Improving an antibody Fv against a polyketide cyclase family protein

The starting design is an antibody Fv of 223 residues, modelled against a polyketide cyclase/dehydrase/lipid transport protein from Actinomycetes. Every structure here is predicted and every binding outcome is inferred from those predictions, with nothing measured.

Target sequence: MPRPYASGVIAAPADTVWAQLRAFNDLPSWHPALSHSELVEGVDGQVGAVRRLTMASGGDPFDEKLITLDDTVRTFTYTFTGANPFGVRRYLSTVRVSPITDTGETFVEWWAEYDADASQEEELNTTFADGVFGTGIKELREKLA

Starting design: VH: QVQLQESGPGLVKPSETLSLTCTVSGFSLFEVFFHWVRQAPGKGLEWLGVILITGRTYYNTPFTSRLTISVDTSKNQFSLKLSSVTAADTAVYYCARGPAVGMPHWGQGTLVTVSS VL: EIVLTQSPDFQSVTPKEKVTITCRASQSVYTDLHWYQQKPDQSPKLLIKHASTLQSGIPSRFSGSGSGTDFTLTINSLEAEDAATYYCQQDYSRPETFGQGTKLEIK

Predicted starting complex, target first:
Amino acid sequence: MPRPYASGVIAAPADTVWAQLRAFNDLPSWHPALSHSELVEGVDGQVGAVRRLTMASGGDPFDEKLITLDDTVRTFTYTFTGANPFGVRRYLSTVRVSPITDTGETFVEWWAEYDADASQEEELNTTFADGVFGTGIKELREKLA
Amino acid sequence: QVQLQESGPGLVKPSETLSLTCTVSGFSLFEVFFHWVRQAPGKGLEWLGVILITGRTYYNTPFTSRLTISVDTSKNQFSLKLSSVTAADTAVYYCARGPAVGMPHWGQGTLVTVSS
Amino acid sequence: EIVLTQSPDFQSVTPKEKVTITCRASQSVYTDLHWYQQKPDQSPKLLIKHASTLQSGIPSRFSGSGSGTDFTLTINSLEAEDAATYYCQQDYSRPETFGQGTKLEIK
Repeated sequence: MPRPYASGVIAAPADTVWAQLRAFNDLPSWHPALSHSELVEGVDGQVGAVRRLTMASGGDPFDEKLITLDDTVRTFTYTFTGANPFGVRRYLSTVRVSPITDTGETFVEWWAEYDADASQEEELNTTFADGVFGTGIKELREKLA
Repeated sequence: QVQLQESGPGLVKPSETLSLTCTVSGFSLFEVFFHWVRQAPGKGLEWLGVILITGRTYYNTPFTSRLTISVDTSKNQFSLKLSSVTAADTAVYYCARGPAVGMPHWGQGTLVTVSS
Repeated sequence: EIVLTQSPDFQSVTPKEKVTITCRASQSVYTDLHWYQQKPDQSPKLLIKHASTLQSGIPSRFSGSGSGTDFTLTINSLEAEDAATYYCQQDYSRPETFGQGTKLEIK
């Protein structure tokens, strides 16, 4: 099962980083690949919330649903609820935020599991790890540092 | 397949504005960073700046007062303007594109000479 | 601003040898360090991303290692076509910066 992954350190307290990340509908305010997000179901930051996203590069909107959110371990998971621009199935993505107690900085991890044809996996893994997760972590660092 | 092509005048007079355009072809959902890099003859690579597809820009410190990078998504182009040029600005200018992780796509480069 | 210092500036090498190029950052860039190859009259070409990940289409004789401030590019059986100038680049912090370059020539 493919498992693209990225991580990074942000020079901000863990609760500050978590507050930004758990604002599920606020993704376009910091992730440059997204131009718009609209909450189409549920309450933002609560399990069951559905955000409808538009890519900055264009294309049809797509929906992501918040599946789990745990403020005590600063972790949430989400999935696609319909067609998605990657053409993947069984997508589950995880964001985890951990304090670095020695420095007061924050470690962010972002990864996913998905199902797709084996011939697409190398390109999809690069797209998720670099284009979605790595880009997001880098720009979040710029915003919060 | 992403491709980039620089275009613009190869000769610019001192004190004038150097203006280049990079035409981008090929679709990429997440390669939303568009860079300009230059290389003076016989010298190394110098990062000038980047524009994100959203229009946000970051410039290298020596260039913040002279450099403007812009993007026109309707034409699949991004552009560089460098004002008040001198002979020190003579270089091969490259456009490049990538995600937040390195620059996998480069144009072929265009030589711009600043001369009277 | 993060300064990248490469070593050596220049190296004359023999085919089939193992070649090592170093890059030292003035402060930690974690693993946000990338390597490029530039042949004469050509655009730079991304070889290694994230310190150690081989870019698609790059021969397996190239490898990268390191984290923090000290990084190494290795060519593990030099071929004649590897004669080029090599640059490290960081994108951890803006402005992004390149090392001064390392030129490899064939003896």

Numbering is sequential along each chain and follows no antibody scheme. Binder residues are marked VH or VL, and the others belong to the target.

The Fv sits across a helical stretch of the target and its neighbouring loops. VH Phe30 lies between them, among target Ala33, Met55, Phe86, Thr127, Gly131 and Val132, while CDR-H2 covers the loop residues Pro32, Ala56 and Ser57. Along the helix, CDR-H3 rests against Asp130, Thr135 and Lys138, and VH Phe33 meets Thr135 and Glu139. The light chain supplies salt bridges, pairing VL Lys49 with Asp130, VL Arg94 with Glu139, and VL Glu96 with Lys138. Each step makes one mutation in the running best, which at first is this design.

1. With VH Ala100Gln in place in CDR-H3, the binder is predicted to match the running best. Alanine touches target Thr135 and Lys138, whereas glutamine keeps only Lys138, and the backbone hydrogen bond moves there from Thr135. Lys138 also trades its salt bridge with VL Glu96 for bridges with VL Asp32 and VL Asp91. These exchanges seem to cancel out, and alanine stays.

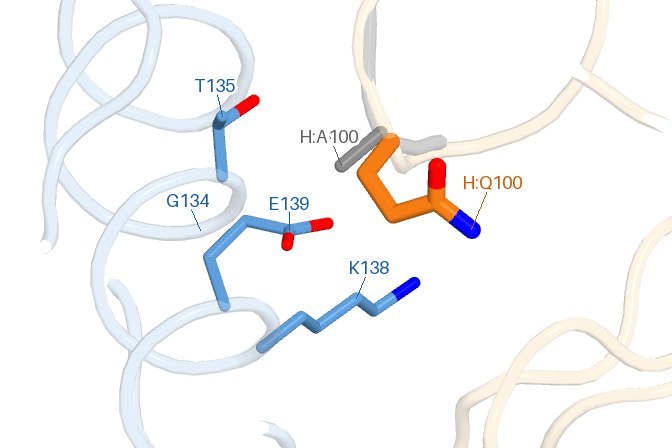
VH Ala100Gln beside target Thr135 and Lys138, with the old side chain in gray, the new one in orange and target residues in blue. These views use one predicted model apiece and draw its polar contacts as dashes; some don't hold up in repeat predictions, and the text doesn't count them.

2. The VL Arg94Tyr variant keeps about the same predicted affinity. In CDR-L3, arginine forms a salt bridge with target Glu139 but lies close to the positive Lys138. Tyrosine rests against Lys138 and Glu142 and hydrogen bonds to Glu139, as VH Tyr58 now does too. New contacts and relief from repulsion may just repay the lost bridge. The mutation is not kept.

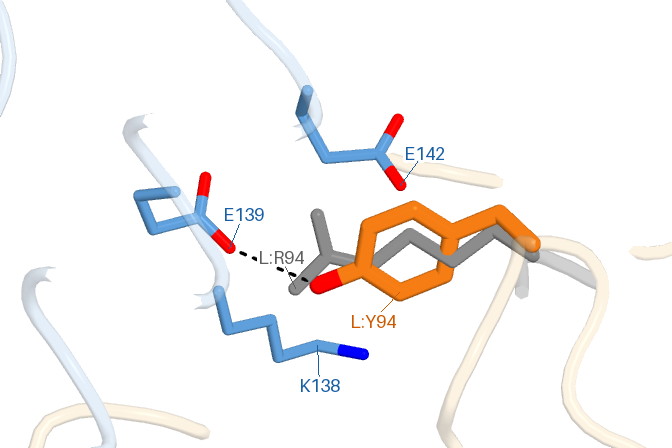
VL Arg94Tyr with target Lys138, Glu139 and Glu142.

3. The computed affinity of the VL Tyr92Trp variant is about that of the running best. Either aromatic side chain lies against target Arg141 from this CDR-L3 position. The larger ring finds no additional partner, which may be why it adds nothing, and tyrosine remains.

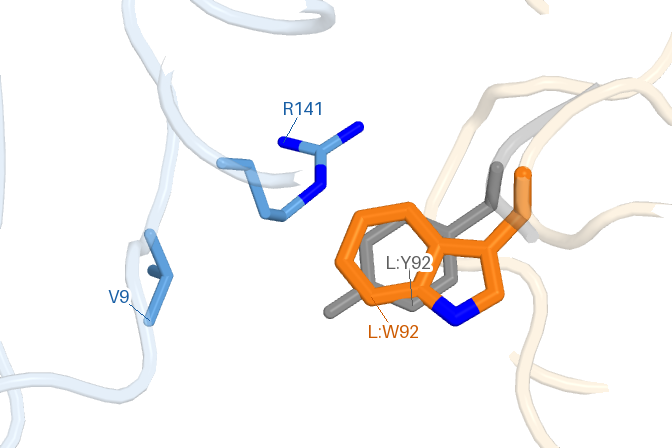
VL Tyr92Trp with target Val9 and Arg141.

4. With VH Glu31Lys in place, the binder is predicted to outbind the running best. Neither side chain makes lasting contact with the target from this CDR-H1 position, so contacts do not explain the gain. One possibility is longer-range electrostatics: the site is acidic on balance, and reversing a negative charge on the binder could suit it. The mutation is carried forward.

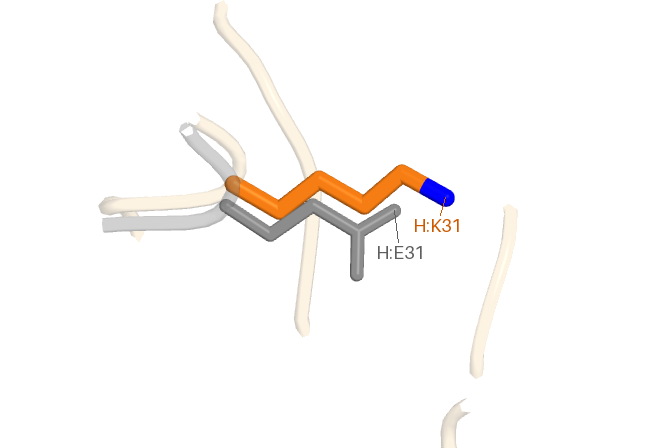
VH Glu31Lys, with no target residue near enough to be drawn.

5. The VH Phe33Arg variant loses a great deal of predicted affinity. In CDR-H1, the phenyl ring lies against target Thr135 and Glu139. Arginine exchanges that packing for a salt bridge to Glu139, while Lys138 parts from both VL Arg94 and its salt bridge partner VL Glu96. A complementary charge is apparently a poor substitute for the ring, perhaps because charged groups are costly to strip of water. The mutation is dropped.

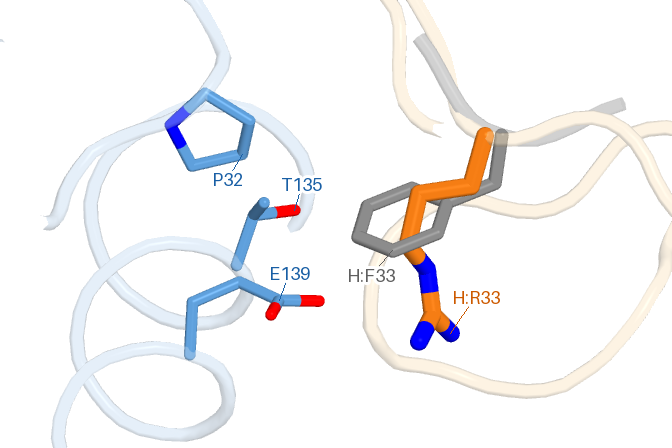
VH Phe33Arg with target Pro32, Thr135 and Glu139.

6. The modelled affinity of the VH Phe33Tyr variant is higher than that of the running best. Tyrosine preserves the ring's contacts with target Thr135 and Glu139 and adds a hydrogen bond to the latter. VH Leu52 also reaches Glu139, although a salt bridge between VL Asp32 and Arg141 is lost. The likely advantage is a polar bond gained without giving up packing. VH Tyr33 joins VH Lys31 in the running best.

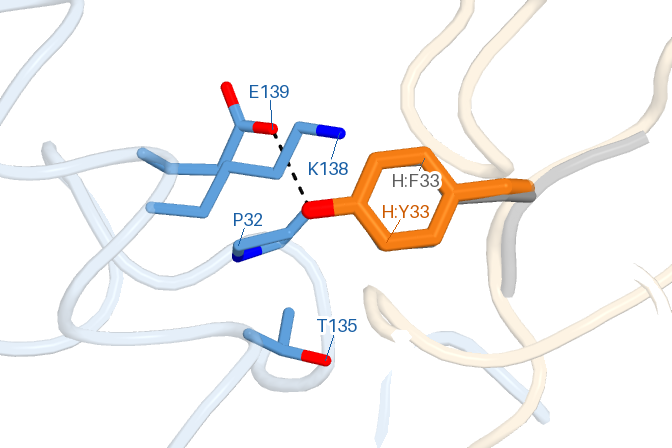
VH Phe33Tyr with target Pro32, Thr135, Lys138 and Glu139.

7. With VH Tyr33Ser in place, the binder is expected to underperform the running best. Serine has a hydroxyl too, but seems too short to reach target Thr135 or Glu139. VH Leu52 also leaves Glu139, and Glu142 loses its contact with VH Tyr58 and its salt bridge with VL Arg94. Gains elsewhere, including the return of the bridge from VL Asp32 to Arg141, apparently fall short. Tyrosine stays.

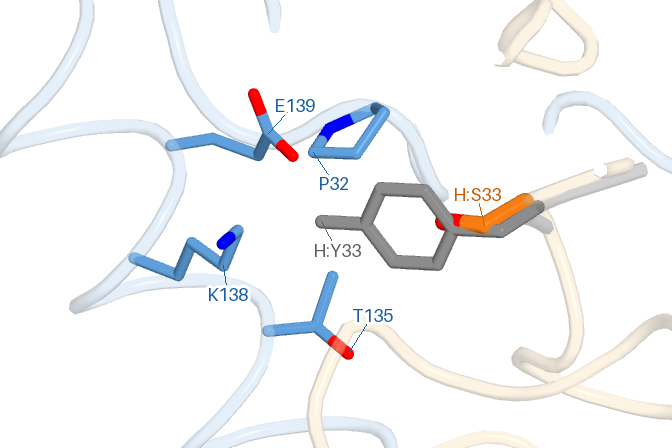
VH Tyr33Ser with target Pro32, Thr135, Lys138 and Glu139.

8. The VH Tyr33Gln variant loses predicted affinity. Glutamine still hydrogen bonds to target Glu139, but lacks the ring's packing there and against Thr135. The neighbouring losses seen with serine recur, even as VL Tyr30 bonds to Glu105 and VL Asp32 pairs with Arg141. The variants at this position suggest that the hydrogen bond pays off when an aromatic ring comes with it, and tyrosine is retained.

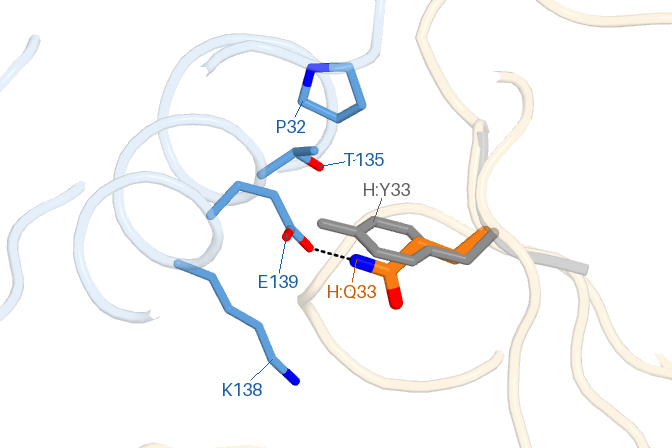
VH Tyr33Gln with target Pro32, Thr135, Lys138 and Glu139.

9. The computed affinity of the VH Phe30Trp variant is level with that of the running best. Tryptophan occupies the same largely nonpolar pocket, touching target Met55, Phe86, Thr127, Gly131 and Val132. It loses Ala33, while VH Phe27 picks up Ser57. The pocket seems to accept a larger ring without rewarding it, so phenylalanine remains.

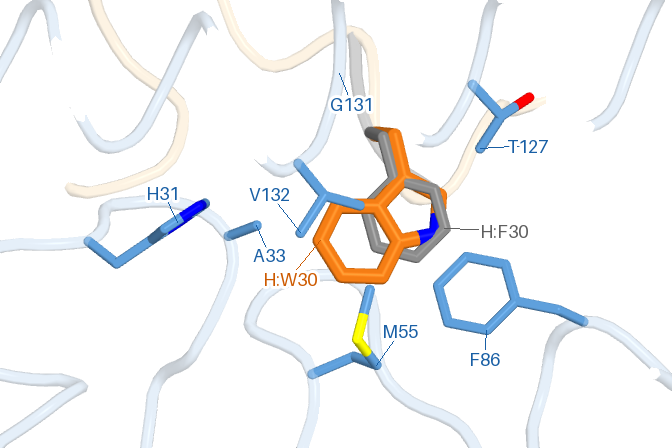
VH Phe30Trp among target Ala33, Met55, Phe86, Thr127, Gly131 and Val132.

10. With VH Pro99Ser in place, the binder is predicted to do about as well as the running best. Both residues sit against target Asp130, and serine gains no hydrogen bond. Proline's rigid ring therefore seems dispensable in this part of CDR-H3, but the running best is unchanged.

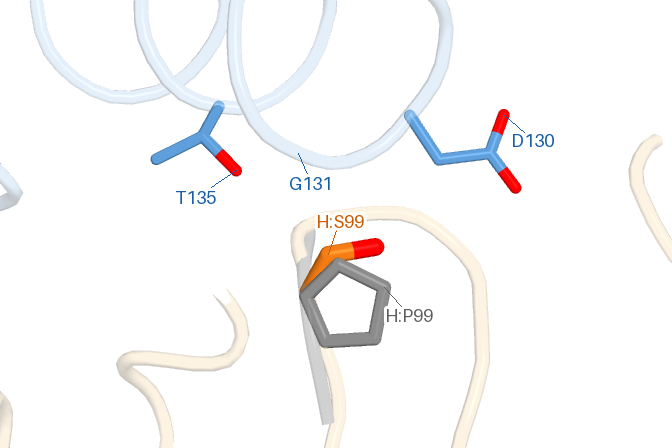
VH Pro99Ser with target Asp130, Gly131 and Thr135.

11. The VH Ile53Phe variant loses modelled affinity. From CDR-H2, both side chains touch the target loop at Ala56 and Ser57, so the contacts give no clear cause. A bulky, rigid ring may fit less comfortably against these small residues. Isoleucine stays.

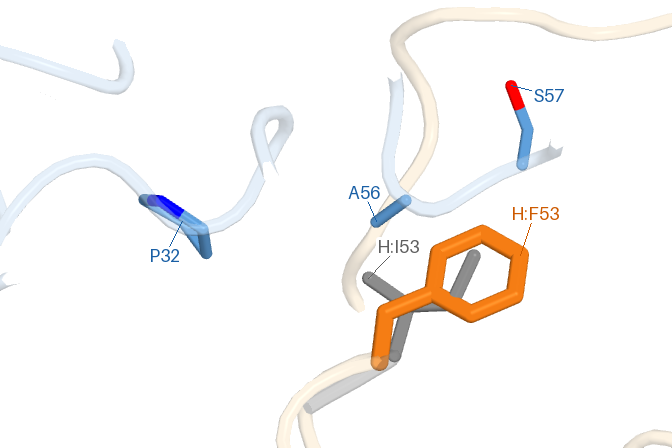
VH Ile53Phe with target Pro32, Ala56 and Ser57.

12. The predicted affinity of the VH Ala100Val variant is far lower than that of the running best. Valine adds target Asp130 and Gly134 to alanine's contacts with Thr135 and Lys138, but Glu142 loses its contact with VH Tyr58 and its bridge to VL Arg94. Because glutamine is tolerated in step 1, size alone is an unlikely cause. Valine branches right next to the backbone, which may crowd the helix and shift the Fv. Alanine is kept.

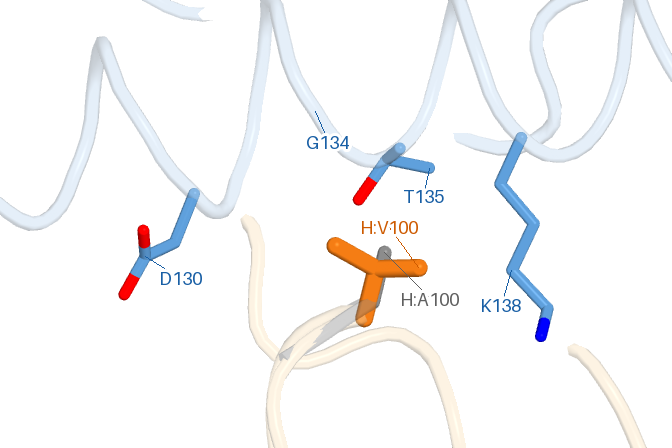
VH Ala100Val with target Asp130, Gly134, Thr135 and Lys138.

13. With VH Val101Ile in place, the binder is predicted to fall behind the running best. This CDR-H3 residue still touches target Asp130, and VH Ala100 gains a backbone hydrogen bond to Lys138. However, VH Val32 loses Ala33, VH Leu52 loses Glu139 and VH Pro99 loses Asp130. The extra carbon may disturb how several loops sit, and valine remains.

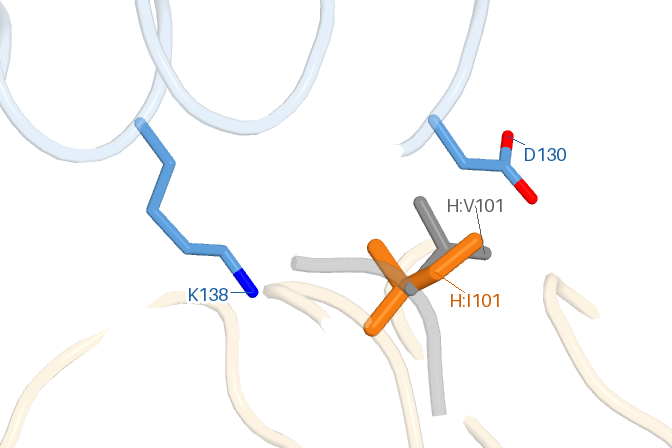
VH Val101Ile with target Asp130 and Lys138.

14. The VH Ile53Glu variant roughly keeps its predicted affinity. Glutamate lies against target Ala56 and Ser57 as isoleucine does, and VH Phe30 gains contact with target His31. Read alongside step 11, this suggests a position more sensitive to shape than to charge, possibly because a flexible side chain can turn its tip toward water. The mutation is not carried forward.

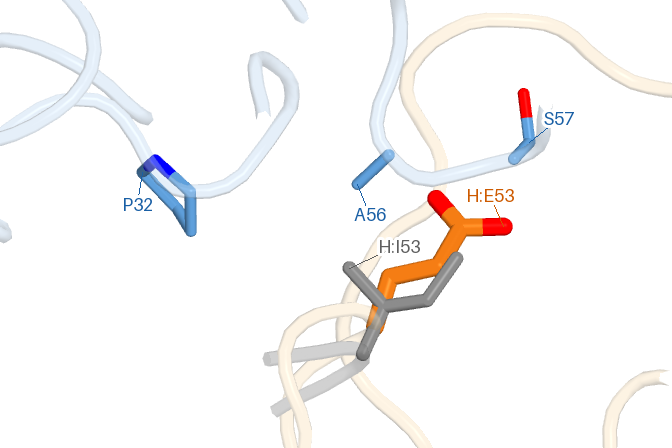
VH Ile53Glu with target Pro32, Ala56 and Ser57.

15. The computed affinity of the VH Tyr58Gln variant is lower than that of the running best. The CDR-H2 tyrosine leans on target Glu142, which glutamine only grazes. VL Arg94 now touches Glu142 without a salt bridge, and a new bridge from VH Arg56 to Glu139 seemingly fails to compensate. The broad ring may help hold this end of the helix, and it stays.

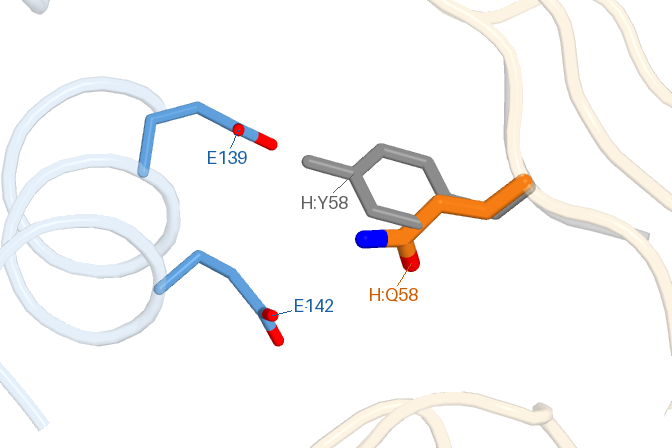
VH Tyr58Gln with target Glu139 and Glu142.

16. With VH Val32Ile in place, the binder is expected to match the running best. Either CDR-H1 side chain touches target Pro32 and Ala33, so the added carbon appears to find nothing new. VH Ala100 gains a backbone hydrogen bond to Lys138 with no evident benefit. Valine is retained.

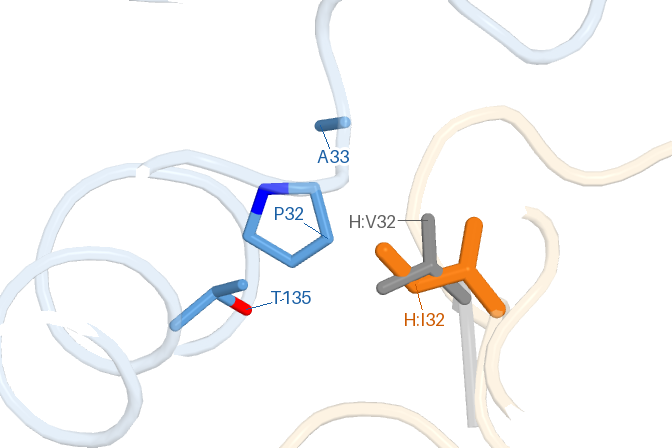
VH Val32Ile with target Pro32, Ala33 and Thr135.

17. The VH Thr54Asn variant gains predicted affinity. In CDR-H2, both residues rest against target Pro32, so the local contact does not account for it. Elsewhere, VH Phe30 reaches target His31 and VH Ala100 forms a backbone-to-backbone hydrogen bond with Asp130, while VH Val32 leaves Pro32. A subtle reseating of the loops may be responsible. The mutation is kept.

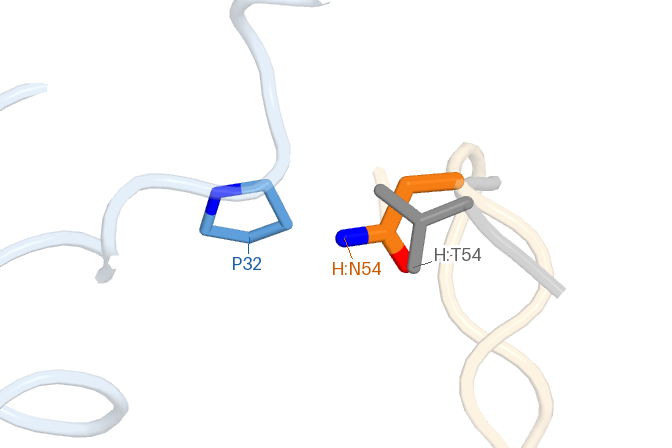
VH Thr54Asn with target Pro32.

The best design overall carries VH Glu31Lys, VH Phe33Tyr and VH Thr54Asn, with VL unchanged. It is predicted to bind far better than the starting design, and its interface is modelled with confidence.

Final design: VH: QVQLQESGPGLVKPSETLSLTCTVSGFSLFKVYFHWVRQAPGKGLEWLGVILINGRTYYNTPFTSRLTISVDTSKNQFSLKLSSVTAADTAVYYCARGPAVGMPHWGQGTLVTVSS VL: EIVLTQSPDFQSVTPKEKVTITCRASQSVYTDLHWYQQKPDQSPKLLIKHASTLQSGIPSRFSGSGSGTDFTLTINSLEAEDAATYYCQQDYSRPETFGQGTKLEIK

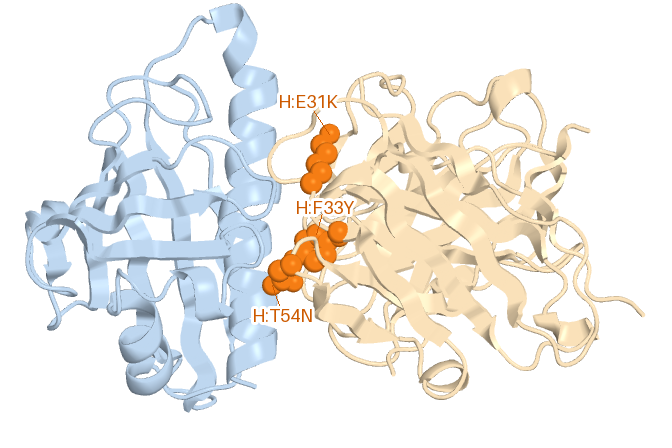
The whole final complex, with the target in pale blue, the binder in pale orange and the side chains that differ from the start as orange spheres.

Against this target, the predictions favor aromatic side chains at the main points of contact. VH position 30 fills the pocket around target Met55 and Phe86, where phenylalanine and tryptophan serve about equally. VH position 33 does best with tyrosine, which both covers Thr135 and Glu139 and hydrogen bonds to Glu139, and VH Tyr58 is worth keeping against Glu142. The predictions also prefer VH Lys31 and VH Asn54, for less certain reasons. Around these positions, the final model retains light-chain salt bridges to Asp130, Lys138, Glu139 and Glu142, although tyrosine can stand in for VL Arg94.

Where CDR-H3 meets the helix, the predictions favor keeping the compact VH Ala100 and VH Val101. They argue against valine at VH 100, isoleucine at VH 101, a phenyl ring at VH 53, and trading the rings at VH 33 or VH 58 for nonaromatic polar side chains. In these models, an added contact or salt bridge is no guarantee of improvement when it costs the fit that is already there.